Researcher: Which surface does this minibinder cover on its target, the inhibitor I9 domain of the Arabidopsis thaliana subtilisin-like protease SBT2.2?

The target sequence is: VYIVTLRQASSLHLFQQEAEEVKRVRDQSKHGDTSKFTRPKLQPRNISRSRYWRSRRSAIAQAHDSLLRNALKGEKYIKLYSFHYLINGFAVFVSSQQAETLSRRREVANIVLDFSVRTA

The starting binder, 94 residues long, is: MRISLREALEKIDEALEEIDEYVEEHDGDIPEEVLEEFFKLMKKALSIANPELAKEMRKSYKEFAKKMLKKAKKNKKKFKKEFKKLEKEFKKIS

Backbone model:
Amino acid sequence: VYIVTLRQASSLHLFQQEAEEVKRVRDQSKHGDTSKFTRPKLQPRNISRSRYWRSRRSAIAQAHDSLLRNALKGEKYIKLYSFHYLINGFAVFVSSQQAETLSRRREVANIVLDFSVRTA
Amino acid sequence: MRISLREALEKIDEALEEIDEYVEEHDGDIPEEVLEEFFKLMKKALSIANPELAKEMRKSYKEFAKKMLKKAKKNKKKFKKEFKKLEKEFKKIS
């Protein structure tokens, strides 16, 4: 099992970046022209935070599935979990050669083997 | 009992989602028990993580810590102390 970390921002970073962008646009509108532009994304204020995170988790997991499908086309693998909040990445059961193939993708920042720590 | 890096990261994501949802529903109130679990899980994950993974974890961690300290109305000093301890763990691996 390998832990694959992607270069794309986590849900936490995406939310903070979007909030800052919306604030910046609002501040600029106060100083100037109100004839406007259309925002492609709504501010999260009108969506419960749990629905926002679930929507982001789903979108990130779909991107993980697409990456695996494109990189390992026709090969067997098992995605175990998609991480979205702390990091953008996934746990996958693949061969060492498949991990090497994944490491060459531009989206991939890091790959590590899944290790365990004894507690008792 | 053993915990894998994968299992620790899964539980961290779950804890972070739970904390964030609670804070939105209870303005200014931080769920201390879940936050303590988060700190324990982060220490475990960092004991296994390599520097590159720790670097990515640290980016999000810094934003989360800023958010929690800004939103906390009580126990700010306690939380700041715990976040400082965890920052030392990040420095050990870098």
């Amino acid at each position: 099992v390998y832990i694959v970390t992607l270069r794309q921002a986590s849900s936490l970073h995406l939310f903070q970046q979007e909030a800052e962008e919306v604030k910046r646009v609002r501040d600029q509108s106060k100083h100037g022209d109100t004839s406007k532009f259309t925002r492609p994304k709504l501010q999260p204020r009108n969506i419960s935070r749990s629905r926002y995170w679930r929507s982001r988790r789903s979108a990130i997991a779909q991107a993980h599935d697409s990456l695996l499908r494109n990189a390992l086309k026709g090969e067997k693998y098992i995605k175990l979990y998609s991480f979205h909040y702390l990091i953008n990445g996934f746990a996958v059961f693949v061969s060492s050669q498949q991990a090497e193939t994944l490491s060459r993708r531009r989206e991939v920042a890091n790959i590590v083997l899944d290790f365990s720590v004894r507690t008792a | 009992m053993r915990i894998s890096l994968r299992e620790a990261l899964e539980k961290i994501d779950e804890a972070l989602e739970e904390i964030d949802e609670y804070v939105e529903e209870h303005d200014g109130d931080i769920p201390e028990e879940v936050l303590e679990e988060f700190f324990k899980l982060m220490k475990k994950a960092l004991s296994i993580a390599n520097p590159e993974l720790a670097k990515e974890m640290r980016k999000s961690y810094k934003e989360f810590a800023k958010k929690m300290l800004k939103k906390a109305k009580k126990n700010k000093k306690k939380f700041k102390k715990e976040f400082k301890k965890l920052e030392k763990e990040f420095k050990k691996i870098s």

Modeller: It covers a face of the target's sheet, an exposed strand edge, and neighbouring loops and helices. All structures and binding outcomes here are computed estimates, with no measurement behind them.

The binder's short opening strand pairs with the target around V117 and T119. Its first helix crosses the target's H84 to I87 loop and offers acidic side chains to target R49 and R57. The other two helices flank these contacts.

Researcher: With the starting binder as the incumbent, what does R6K do?

Modeller: It ranks about the same and is not kept. In the first helix, lysine preserves the contacts with target L80 and A91 and the backbone hydrogen bond to D114. It loses arginine's contact with target I3 and salt bridge to D114, so those seem dispensable.

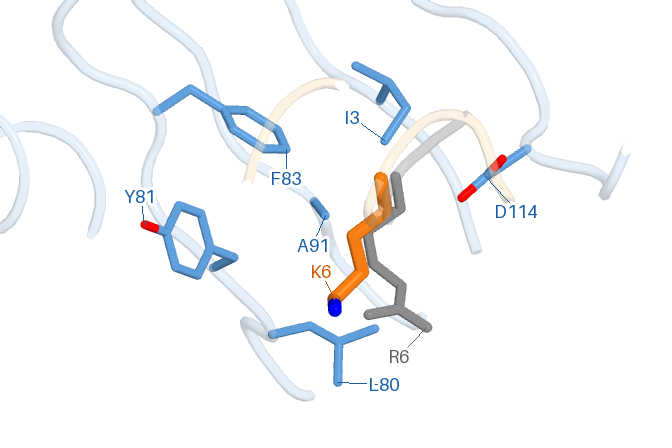
R6K near target I3, L80, A91 and D114, with the old side chain gray, the new one orange and target residues blue. The close-ups each come from a single predicted structure, whose polar contacts are dashed; the description keeps to bonds found in a majority of the models.

Researcher: What about E52Q+E63D, both in the third helix?

Modeller: The ranking is essentially unchanged, and the incumbent stays. Binder position 52 touches target N110 with or without its charge. At 63, the shorter aspartate trades target L12 for a hydrogen bond to H13 and contact with Q16.

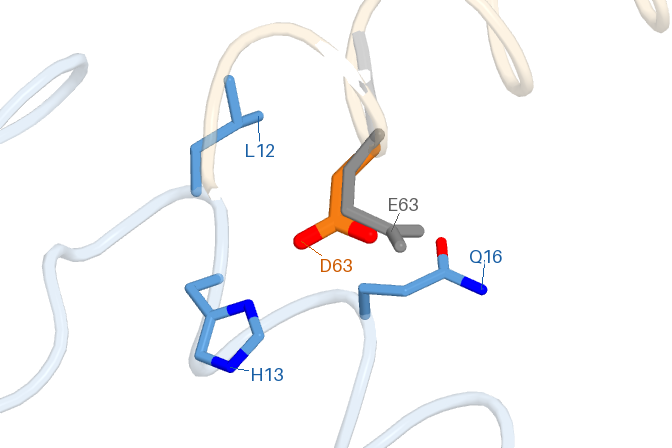
E63D beside target L12, H13 and Q16.

Researcher: How does R2I+F64L fare?

Modeller: It is a poorer predicted binder and is dropped. Isoleucine in the opening strand removes a positive charge near target R118, but gives up S116. Leucine at 64 rests against target L12, which phenylalanine only grazes. Either mutation could be responsible.

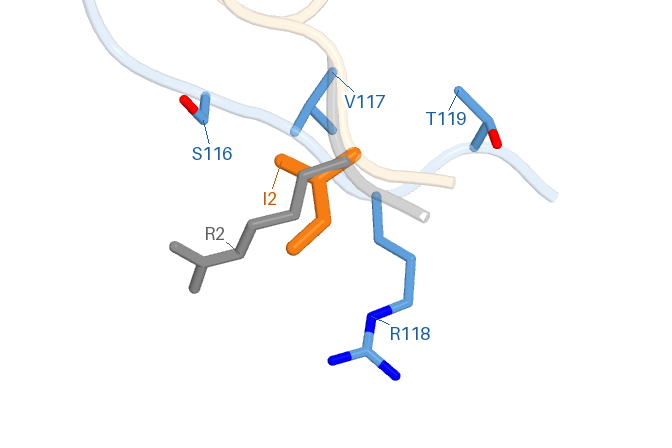
R2I alongside target S116 to T119.

Researcher: And R2Y+E52Q?

Modeller: A slight predicted gain makes this the incumbent. Tyrosine removes the like charge beside target R118, keeps contact with that residue and S116, and adds V117. Binder Q52 still meets target N110. An uncharged ring lying along the target's strand is a plausible cause, though this design does not separate the mutations.

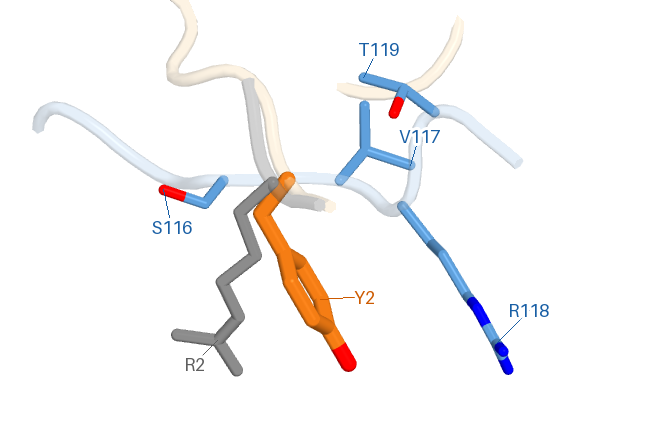
R2Y alongside target S116, V117 and R118.

Researcher: What happens with M1S, at the binder's tip?

Modeller: It ranks better and is carried forward. Serine makes the same backbone hydrogen bonds to target T119 as methionine, so the contacts leave the gain unexplained.

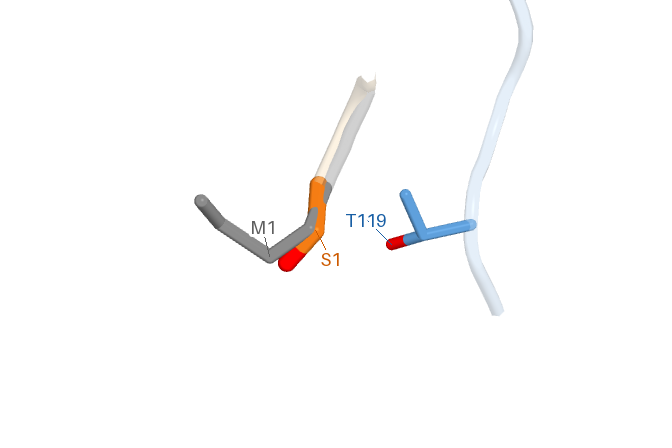
M1S next to target T119.

Researcher: What does I48F do in the second helix?

Modeller: It brings a predicted loss, so isoleucine stays. The ring adds target F115 to the existing S116 and V117 contacts. Elsewhere, binder R6 loses its salt bridge to target D114, and binder L53 leaves target I87. The extra bulk may shift how the binder sits.

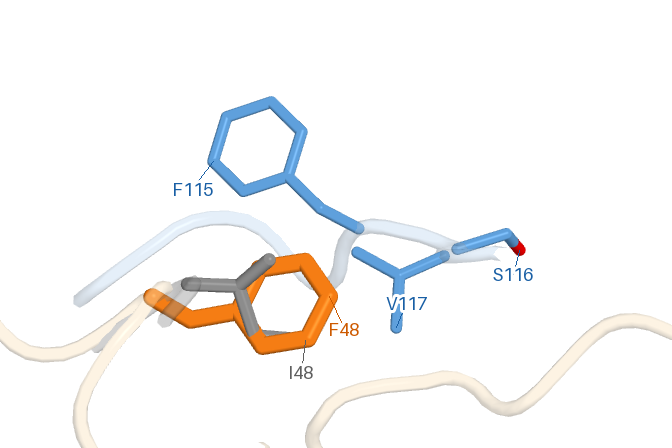
I48F against target F115, S116 and V117.

Researcher: How about L16F+K67Y?

Modeller: That design ranks far worse and is discarded. In the first helix, phenylalanine retains target Y85 and L86 and reaches L12. In the third, tyrosine replaces a like charge near target R49 with a hydrogen bond and touches target F15. These contacts look favorable and do not explain the loss. Crowding is possible, but neither mutation is isolated.

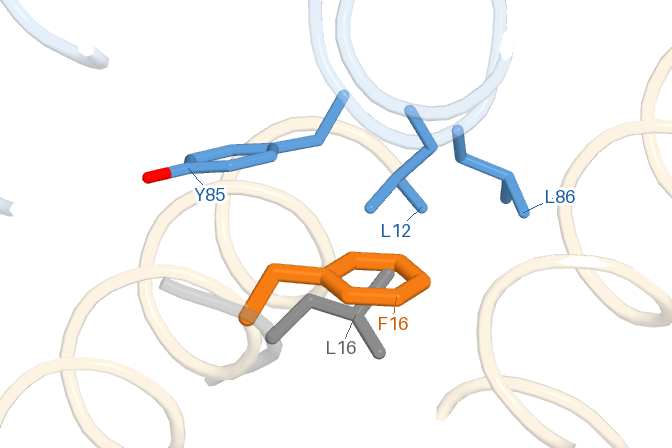
L16F among target L12, Y85 and L86.

Researcher: What comes of Y2H?

Modeller: It is a poorer predicted binder, and tyrosine remains. Histidine keeps target R118 but loses S116 and V117, while binder S1 loses its backbone pairing with target T119. The earlier isoleucine also misses S116, suggesting that position 2 benefits from spanning this stretch of strand.

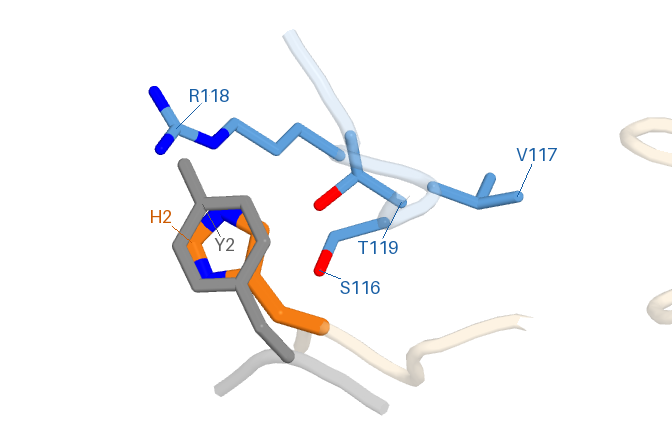
Y2H alongside target S116 to T119.

Researcher: And Q52E, restoring the starting residue?

Modeller: It ranks about level, so the incumbent keeps glutamine. Both side chains touch target N110. This indifference to charge points to R2Y as the likelier source of the slight gain from R2Y+E52Q.

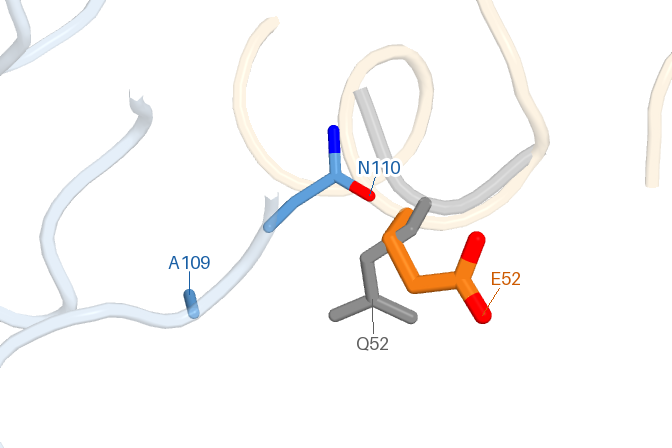
Q52E near target A109 and N110.

Researcher: What does L16Y do?

Modeller: It gives a large predicted loss and is not kept. Tyrosine touches target Y85 and L86 as leucine does, but binder I12 loses target L86 and binder D20 no longer nestles against target R49. Because this mutation stands alone, it strengthens the inference that an aromatic ring fits poorly at 16.

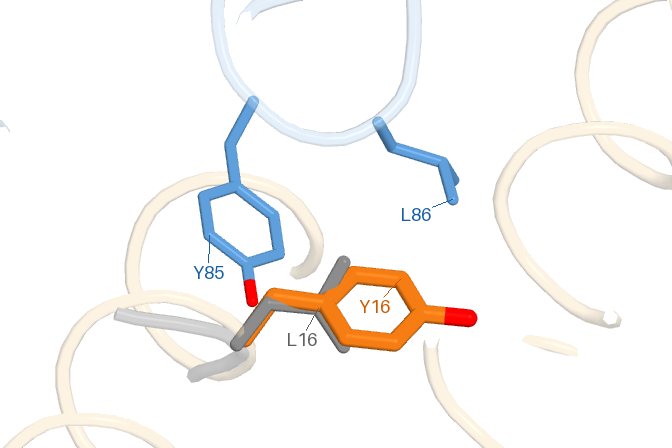
L16Y against target Y85 and L86.

Researcher: How does S60A, in the third helix, compare?

Modeller: It ranks worse, so serine stays. Alanine still touches target L12 and L86, and its backbone bonds to H13. However, serine's hydrogen bonds to target S10 and the L86 backbone disappear. The hydroxyl probably helps fasten this helix to the target's loops.

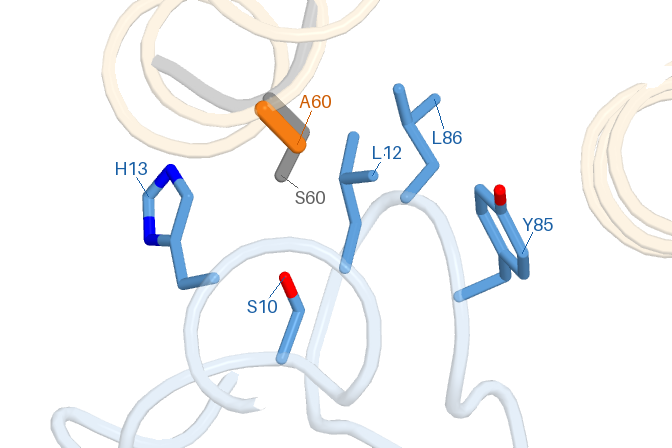
S60A among target S10, L12, H13 and L86.

Researcher: What about L16M?

Modeller: It ranks slightly better and becomes the incumbent. Methionine keeps target Y85 and L86, while binder D20 switches a hydrogen bond from target W53 to Y85. A flexible, unbranched chain may settle against this loop a little more easily than leucine, and much more easily than a rigid ring.

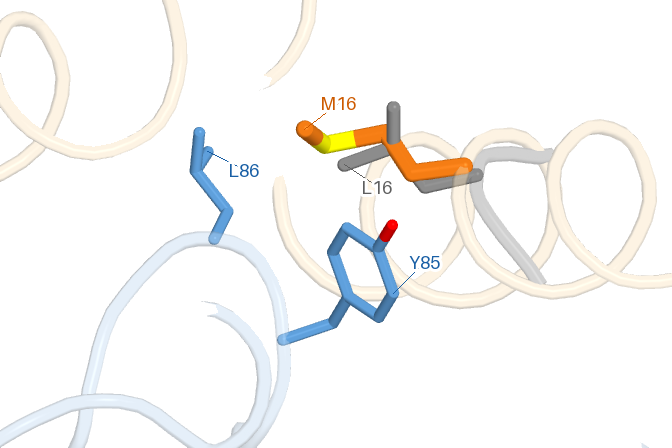
L16M against target Y85 and L86.

Researcher: And Q52F+M57F?

Modeller: There is no clear predicted change, and neither is kept. Binder F52 adds target T5 and A109 to N110, and binder F57 adds target I87 to L86. Salt bridges to target D114 and R49 are lost from binder R6 and D20, perhaps offsetting the added packing.

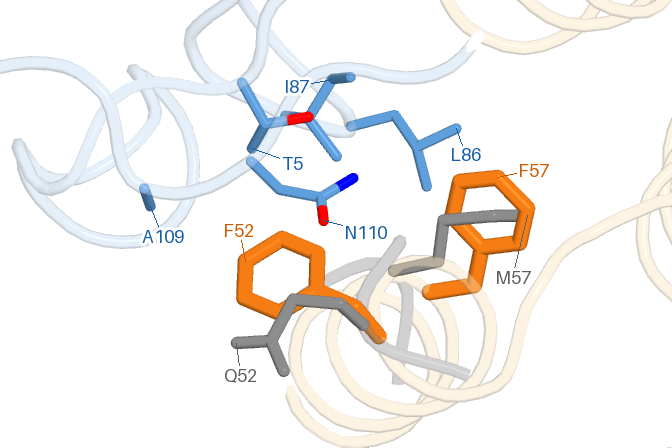
Q52F+M57F with target T5, L86, I87, A109 and N110.

Researcher: What is the result of I48L?

Modeller: It is a slightly better predicted binder and takes over as incumbent. Leucine touches target S116 as well as the F115 and V117 that isoleucine reaches in the preceding incumbent. Binder S4 also gains a hydrogen bond to target D114. Reshaping the side chain at equal size seems to suit this spot better than enlarging it to phenylalanine.

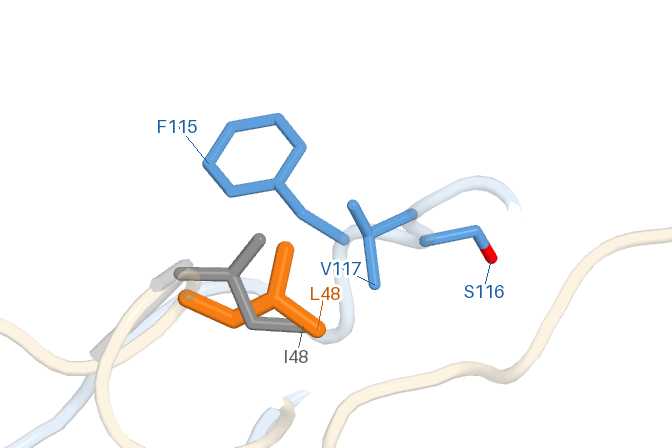
I48L against target F115, S116 and V117.

Researcher: How does E63D do by itself?

Modeller: It roughly ties with the incumbent, which stays. Aspartate retains target L12 this time, touches Q16 and hydrogen-bonds to H13. As before, the extra polar contacts bring no evident benefit, possibly because water serves these groups equally well.

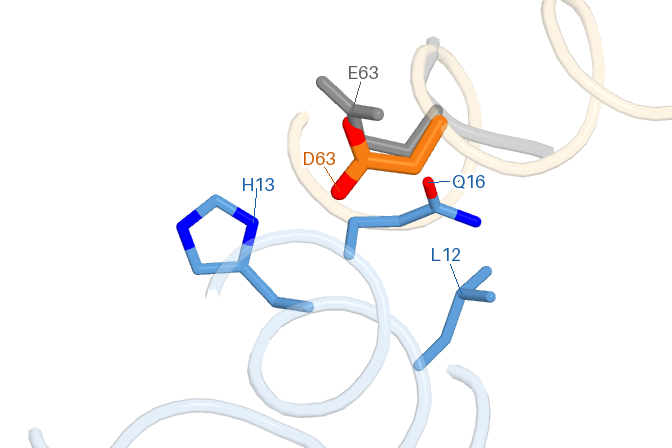
E63D beside target L12, H13 and Q16.

Researcher: What about E14V+L53H?

Modeller: The predicted loss is large, and both are dropped. Binder position 14 only skims target Y81 with either residue. Histidine at 53 leaves target I87 for I3, V112 and a hydrogen bond to T5, while binder S1 loses its backbone bonds to target T119. Putting a polar ring among hydrophobic residues is a plausible cause, but valine, which favors helices less than glutamate, may contribute.

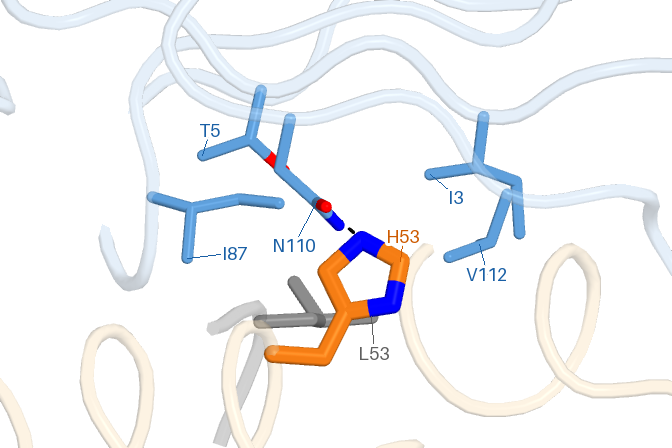
L53H among target I3, T5, I87 and V112.

Researcher: Which design is best overall?

Modeller: The one carrying M1S+R2Y+L16M+I48L+E52Q. It ranks far better than the start, and its interface is predicted with confidence.

Its sequence is: SYISLREALEKIDEAMEEIDEYVEEHDGDIPEEVLEEFFKLMKKALSLANPQLAKEMRKSYKEFAKKMLKKAKKNKKKFKKEFKKLEKEFKKIS

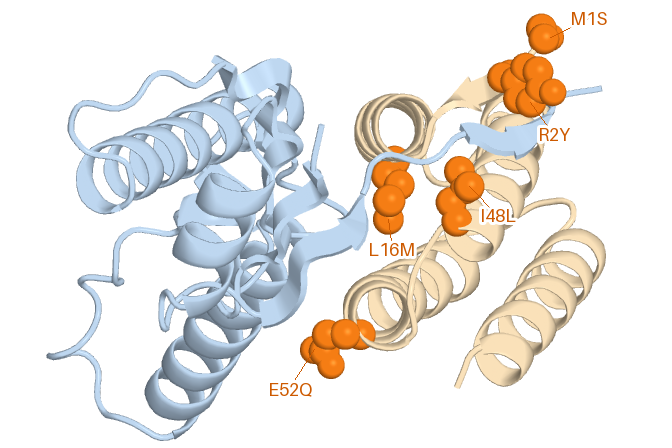
The final complex, with the target pale blue, the binder pale orange and side chains that differ from the start as orange spheres.

Researcher: What does this target want from a binder?

Modeller: Along the target's F115 to T119 edge, the predictions favor backbone pairing with the binder's opening residues, with serine at 1, tyrosine at 2 and leucine nearby at 48. Around target Y85, L86 and I87, they favor flexible, hydrophobic methionine at binder 16, a small hydroxyl at 60 and, less certainly, leucine at 53.

The first helix supplies much of the remaining modelled interface. Binder L9 and I12 cover target F83 and L86, binder D13 hydrogen-bonds to the loop's backbone, and binder E17, D20 and E24 pair with target R57 and R49. None of these is mutated, so their importance is inferred from structure alone.

The predictions disfavor aromatic rings at binder 16 and 48, histidine at 2 and alanine at 60, while tolerating conservative swaps at 6, 52 and 63. They appear to reward fit more than added contact, since several designs touch more of the target and rank no better.